The target was a GyrI-like domain-containing protein from Pseudomonadota, possibly a single domain of a longer chain.

Target sequence: MPMSAIERKVLEKEQPILFIRRRLSFADLQRTMGECFGALYGHGQAAGLAIAGLPVARFVSTGPGLWTVDFVMPLAASAESNGEMQMGVLPSGPVAFAVHHGAYDSLSETNAAIEGWIETNGFAVGGPPWESYVTSPGETPDPADWRTEVFWPLKS

Starting minibinder, 67 residues: MSEAEKKELVAYVLKASEEEAEEFMEELKENGIKLFFSFFGPPGVTIDNPEKEKIFLEILEKYRKRQ

The two are predicted to dock like this:
């Protein structure tokens, strides 16, 4: 199974984050991610921030031509914005949720399955979805053991 | 064409100019063909019948040739 069962769940608390928002072409997305995550985690280390996890990506909009994407560093507590790095949250409330198993070549299919599930079950998308990369490739060398948590906010 | 080849060609067209990618996505949408995205992996497409597959491949070839 390339993914867990899809479930509706309620996130009880907002997740503090620091993030960089970029408006990018599809071509530039792949080129930019290392720079943005590097800058975020480098700043978090240098400033002694309470880093709460591995990277998150949030798709704010995926319109034709240009995408608005957040490169996200989770924090244990709020921190000050710093230049292009903005303080914010991942929202609380109801989400459609699944865990993608394995390498990223079928991750778009997991997102498609969740979106279809939302429609089939009579829910509506309530905000930008995000992906939480809960395994480190360095610590988890076999891609078959990689796990990505995928969250789609639902309208209340 | 295999699913992997479809994904590769979609990614190739989307990596063209912003304007080309926009036109491609709009033409797919006009024909009821939806792309699905993830942050790291290639975009995917869901085709639910042979007639849509023919249209998809025609659109894909049209934009591939522009490159």
């Amino acid at each position: 199974m390339p993914m867990s069962a899809i479930e509706r769940k309620v996130l009880e608390k907002e997740q503090p984050i620091l993030f960089i928002r970029r408006r990018l072409s599809f071509a530039d997305l792949q080129r930019t991610m290392g720079e943005c995550f590097g800058a975020l985690y480098g700043h978090g280390q240098a400033a002694g921030l309470a880093i709460a996890g591995l990277p998150v990506a949030r798709f704010v909009s995926t319109g034709p031509g240009l995408w608005t994407v957040d490169f996200v560093m989770p924090l244990a507590a709020s921190a000050e914005s710093n230049g292009e790095m903005q303080m914010g949250v991942l929202p609380s409330g109801p989400v459609a949720f699944a865990v993608h198993h394995g390498a990223y070549d079928s991750l778009s299919e997991t997102n498609a399955a969740i979106e279809g599930w939302i429609e089939t079950n009579g829910f509506a998308v309530g905000g930008p979805p995000w992906e939480s990369y809960v395994t480190s490739p360095g610590e988890t060398p076999d891609p078959a053991d990689w796990r990505t948590e995928v969250f789609w906010p639902l309208k209340s | 064409m295999s699913e992997a080849e479809k994904k590769e060609l979609v990614a190739y067209v989307l990596k063209a100019s912003e304007e080309e990618a926009e036109e491609f996505m709009e033409e797919l949408k006009e024909n009821g063909i939806k792309l699905f995205f993830s942050f790291f992996g290639p975009p995917g497409v869901t085709i639910d019948n042979p007639e849509k597959e023919k249209i998809f491949l025609e659109i894909l070839e049209k934009y591939r040739k522009r490159q």

The site on the target comprised a hydrophobic region drawn from helices (F26, L29, M33, F37) and strands (A57, F59, W67, F71, Y133), a loop around P64, and a more polar stretch from D105 to E119. All structures and binding effects described here were computed, not measured. Each mutant was made from, and compared with, the best design so far, termed the baseline.

The substitution P42K was predicted to be strongly destabilizing for binding. In the binder's central loop, P42 had rested against target D105 and formed a backbone hydrogen bond to target S108. The mutant could not be placed confidently, perhaps because proline's ring had held the loop in shape.

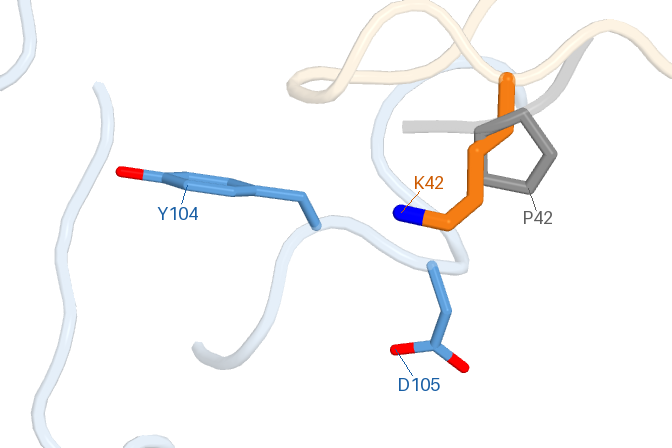
P42K overlaid on the baseline pose near target Y104 and D105, with the old side chain gray, the new one orange and target residues blue. Here and below, any dashes link polar atoms that lie close in one sampled model; the discussion ignores those that don't recur across predictions.

With M25Q in place, predicted binding rose. Methionine, in the binder's second helix, had only leaned on target P64. Glutamine kept that contact and added hydrogen bonds to the backbone of target T62 and G65, suggesting that an amide suited this loop's available polar groups. The mutant became the baseline.

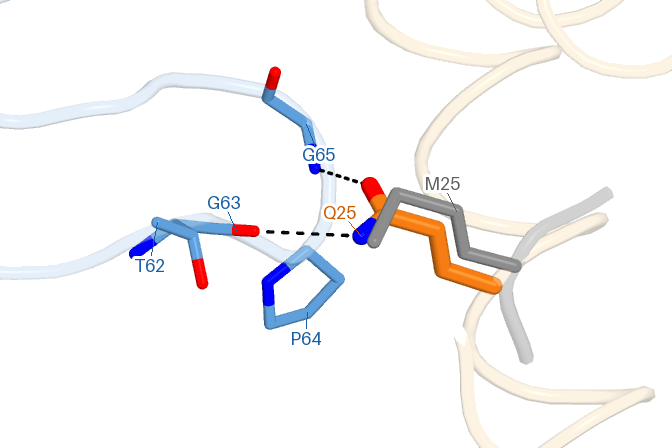
M25Q beside target T62, G63, P64 and G65.

The mutant combining K7Y, K15Q, F36Y and F40A was modelled to bind far less tightly than the baseline. It removed binder K7's salt bridge to target E109 and the loop phenylalanine that had covered target M33, Y104 and Y133. No reliable pose emerged, and no single substitution could be blamed.

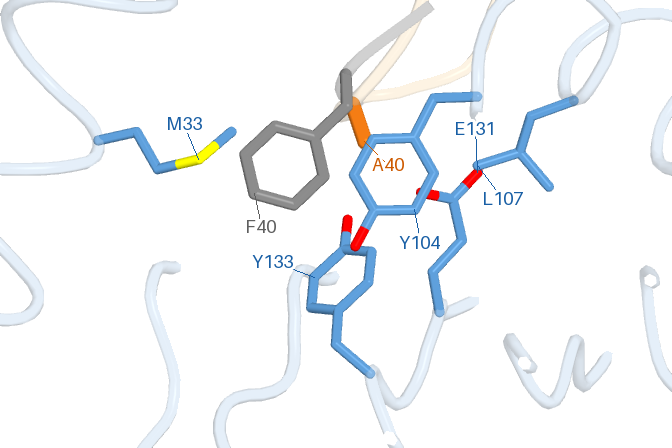
F40A among target M33, Y104, L107, E131 and Y133.

Predicted binding by F36Y alone resembled that of the baseline, which was retained. On the binder's first strand, either ring lay against target S108 and A112, so the added hydroxyl seemed to be accommodated without benefit.

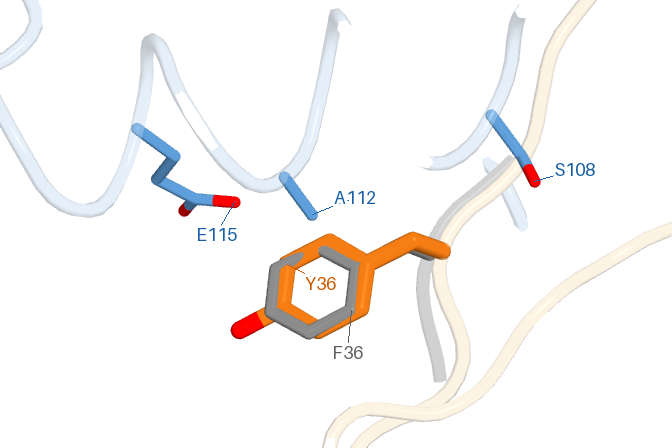
F36Y beside target S108, A112 and E115.

A21N was classed as strongly affinity-reducing in the prediction. The alanine, in the binder's second helix, had only grazed target G65, yet the mutant had no dependable pose. That slight contact explained little, although asparagine is bulkier and less favorable in helices.

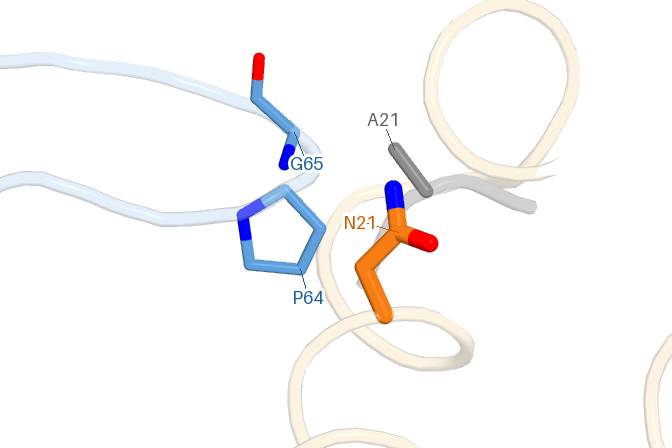
A21N near target P64 and G65.

Together, E22R, F39P, F40G and D48S were computed to destabilize binding severely, leaving the pose uncertain. Binder F39 had reached deep among target L29, M33, F37, A57, F59 and F71, and its backbone had bonded to target E131. Losing this ring and its neighbor was a plausible cause, though it was not separated from the other changes.

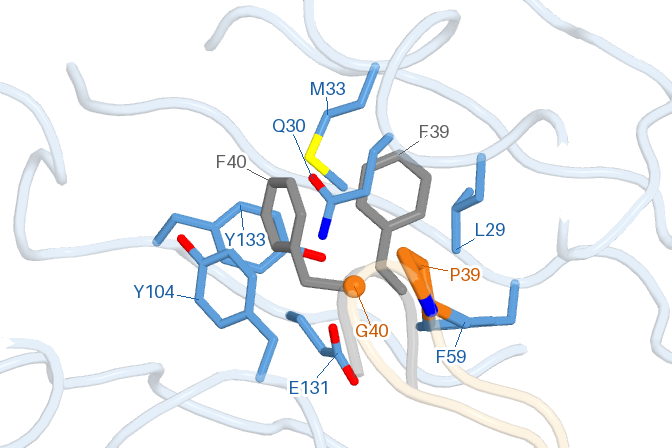
F39P and F40G amid target L29, M33, F59, Y104, E131 and Y133.

With E22D, predicted binding fell. The glutamate, in the binder's second helix, had lain against target P64 and G65. The shorter aspartate left P64 and hydrogen-bonded to the G65 backbone, while binder Q25 lost its bonds to that loop. The exchange appeared to cost more than it returned.

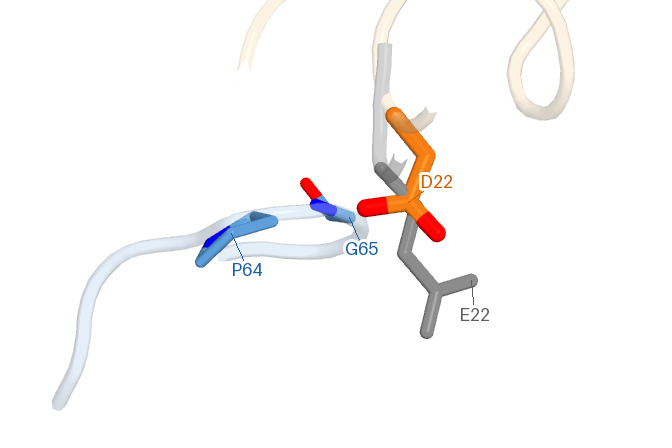
E22D beside target P64 and G65.

The mutant carrying F36Y, S38D, F39P and P42F was expected to bind much less tightly, and its placement was unresolved. F36Y had been tolerated alone, which directed suspicion to the binder's loop. There, a charge replaced the serine next to target L107, proline removed a buried ring and a backbone donor, and position 42 lost its rigidity.

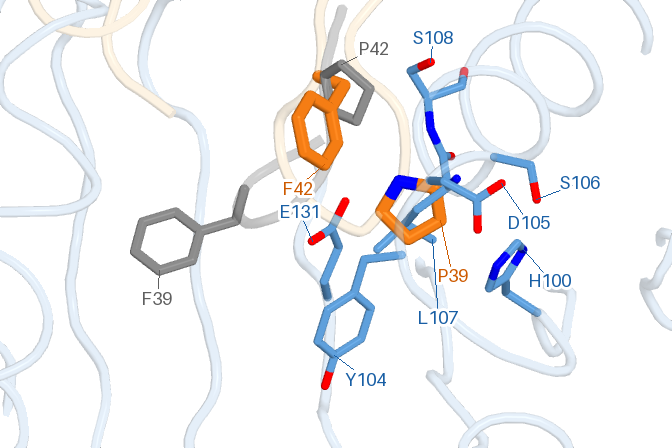
F39P and P42F overlaid on the baseline pose near target Y104, D105, S108 and E131.

Predicted binding by G44S surpassed that of the baseline. Glycine, on the binder's second strand, had bonded to target S108 through its backbone alone; serine preserved that bond and added one from its hydroxyl. Binder S38 also gained a bond to the S108 backbone, so the benefit may have been shared. G44S was carried forward.

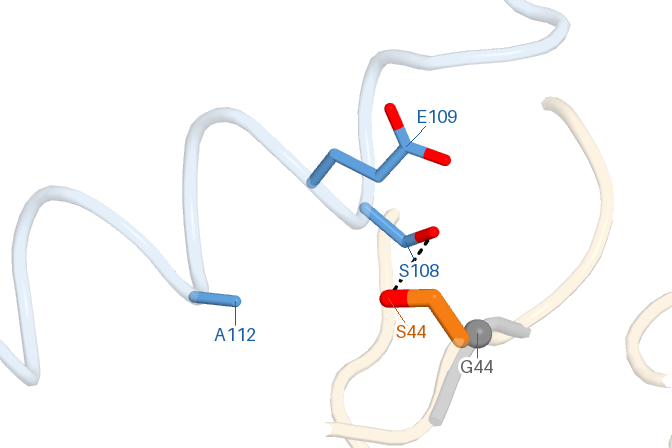
G44S beside target S108, E109 and A112.

K15A was predicted to reduce affinity sharply. In the binder's first helix, the long lysine had packed against target F26 and A27, which alanine scarcely reached. Lost packing may have mattered in this background, as may the disappearance of binder S38's new bond.

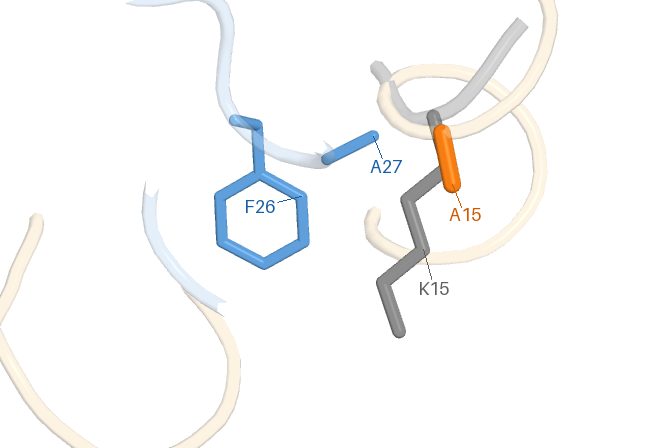
K15A facing target F26 and A27.

The combination of E22V, Q25I, F37W and G41F was strongly destabilizing for modelled binding and gave no credible pose. It removed the binder amide that had bonded to the target's P64 loop, and enlarged binder loop residues lying against target W67 and near Y104. Lost hydrogen bonds and crowding were both possible causes.

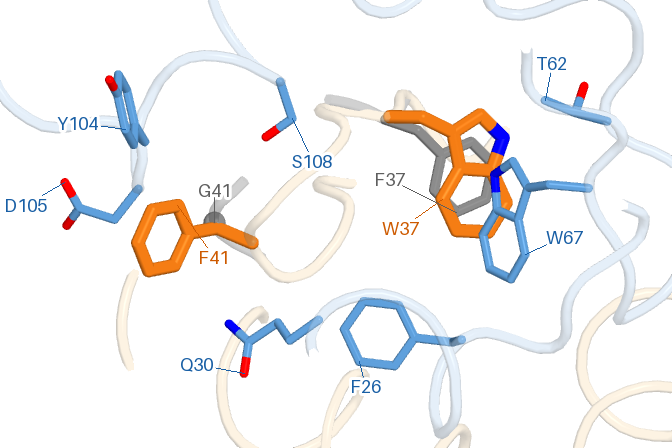
F37W and G41F near target F26, T62, W67 and Y104.

With F39L, predicted binding stayed level, and the baseline was unchanged. Leucine gave up target F59, V69 and F71, but still met L29, M33, A57 and Y133, reached target F37, and kept the backbone bond to E131. This pocket apparently accepted a large hydrophobic side chain without requiring an aromatic one.

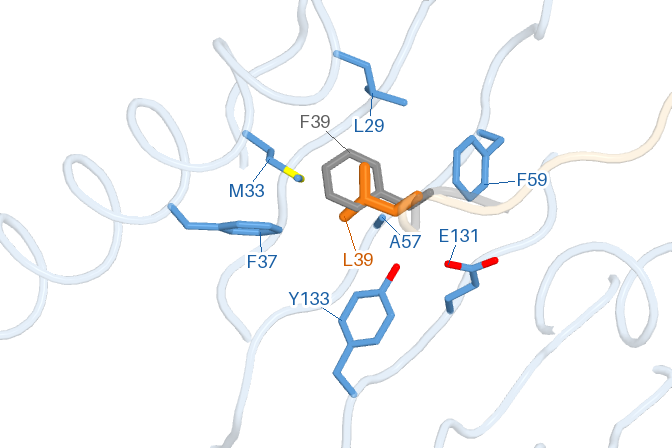
F39L among target L29, M33, F37, A57, F59, E131 and Y133.

The mutant combining K15A, F39L, F40V and S44T was computed to bind more tightly and became the baseline. Binder V40 still covered target M33, Y104 and Y133, while T44 traded the hydroxyl bond for packing against target S108 and E109. Binder K34 gained a salt bridge to target E119, and A15 now sat against target A27. Because K15A alone had been harmful and F39L neutral, the gain probably involved F40V, S44T or interplay among the substitutions.

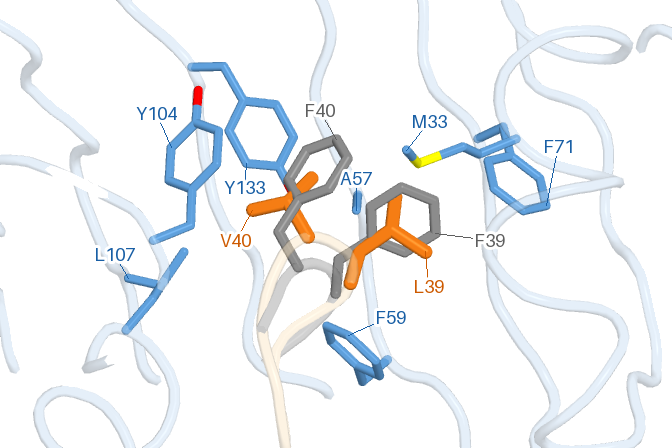
F39L and F40V among target M33, A57, F59, F71, Y104 and Y133.

Predicted binding by K7F trailed far behind the baseline. This lysine in the binder's first helix had formed a salt bridge with target E109 and a hydrogen bond to the D105 backbone. Phenylalanine could supply neither and found no stable contact. Binder A11, A15 and P43 also lost their packing on target F26 or A27, suggesting that the lysine had helped seat the helix.

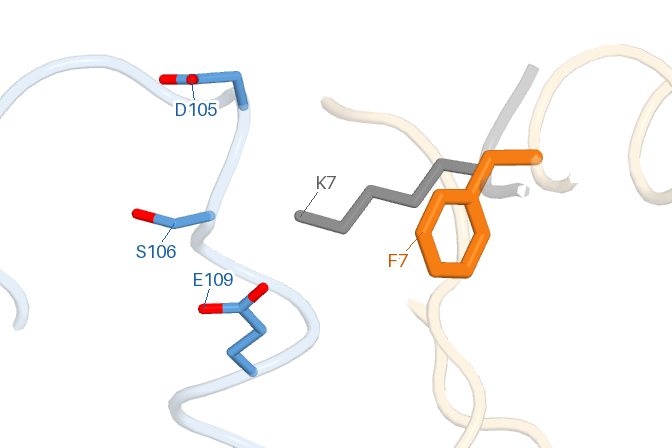
K7F near target D105, S106 and E109.

Q25L, K34E, V40T and T46S were jointly classed as strongly affinity-reducing in the model, with no trustworthy pose. The binder lost its hydrogen-bonding amide, presented an acid to target E115 and E119, and placed a hydroxyl in the hydrophobic patch at target M33. Any of these could have contributed.

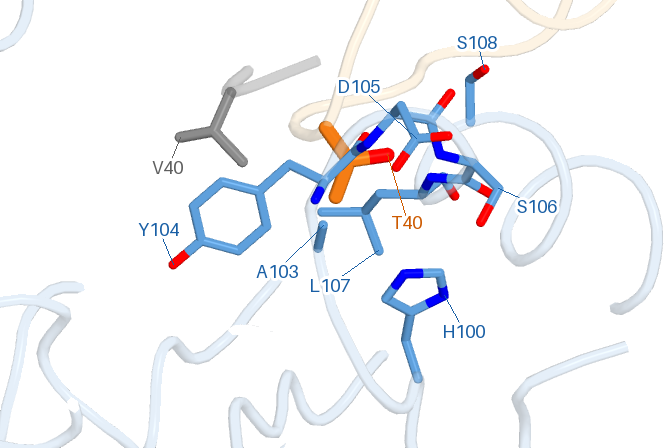
V40T overlaid on the baseline pose near target Y104, D105 and L107.

The set L14V, E18K, F36Y and F37V was predicted to destabilize binding greatly, and the pose was undetermined. Binder L14 and F37 had both pressed against target F26 and W67, which valines might not have reached. The charge reversal beside target G65 and L66 could not be excluded as a cause.

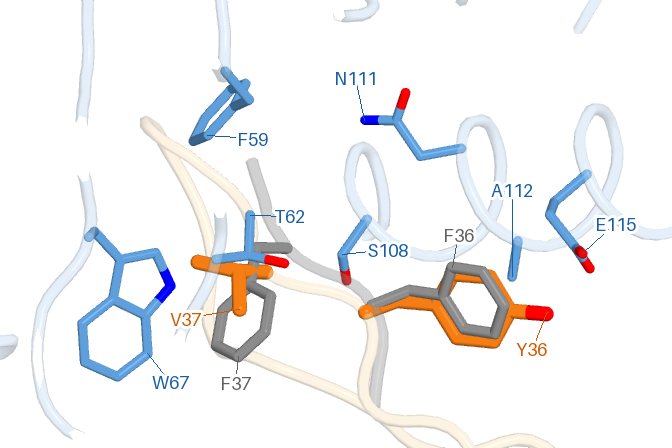
F37V and F36Y overlaid on the baseline pose near target T62, W67, N111 and A112.

The best design overall carried K15A, M25Q, F39L, F40V and G44T. It had a confidently modelled interface and was predicted to bind far better than the starting design.

Final sequence: MSEAEKKELVAYVLAASEEEAEEFQEELKENGIKLFFSLVGPPTVTIDNPEKEKIFLEILEKYRKRQ

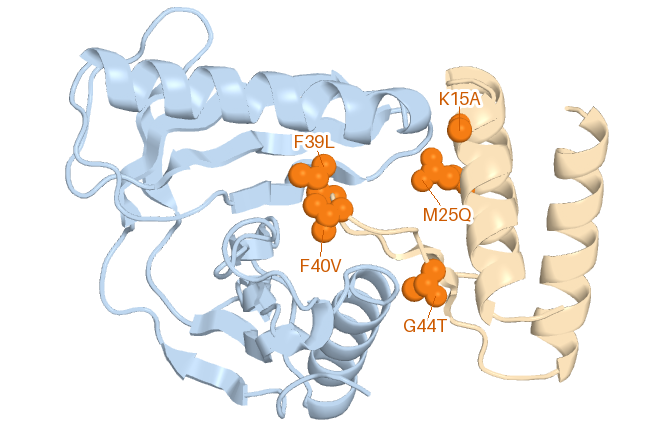
The final complex, with the target pale blue, the binder pale orange and side chains differing from the start as orange spheres.

For this target, the predictions favored a hydrophobic binder loop: phenylalanine at 37 against target F26 and W67, leucine or phenylalanine at 39 in the pocket, valine or phenylalanine at 40, and proline at 42. Backbone hydrogen bonds to target N111, E131 and S108 accompanied this packing. Around the loop, they favored lysine at binder position 7 facing target E109, glutamine at 25 for the target's P64 loop, and serine or threonine at 44 beside target S108. Binder L14 and K34 were retained against the target's aromatic residues and glutamates, respectively, although neither was tested alone. The predictions disfavored phenylalanine at binder position 7, asparagine at 21, aspartate at 22 and lysine at 42, as well as combinations that stripped the loop of its hydrophobic side chains. Alanine at 15 was acceptable only alongside other substitutions.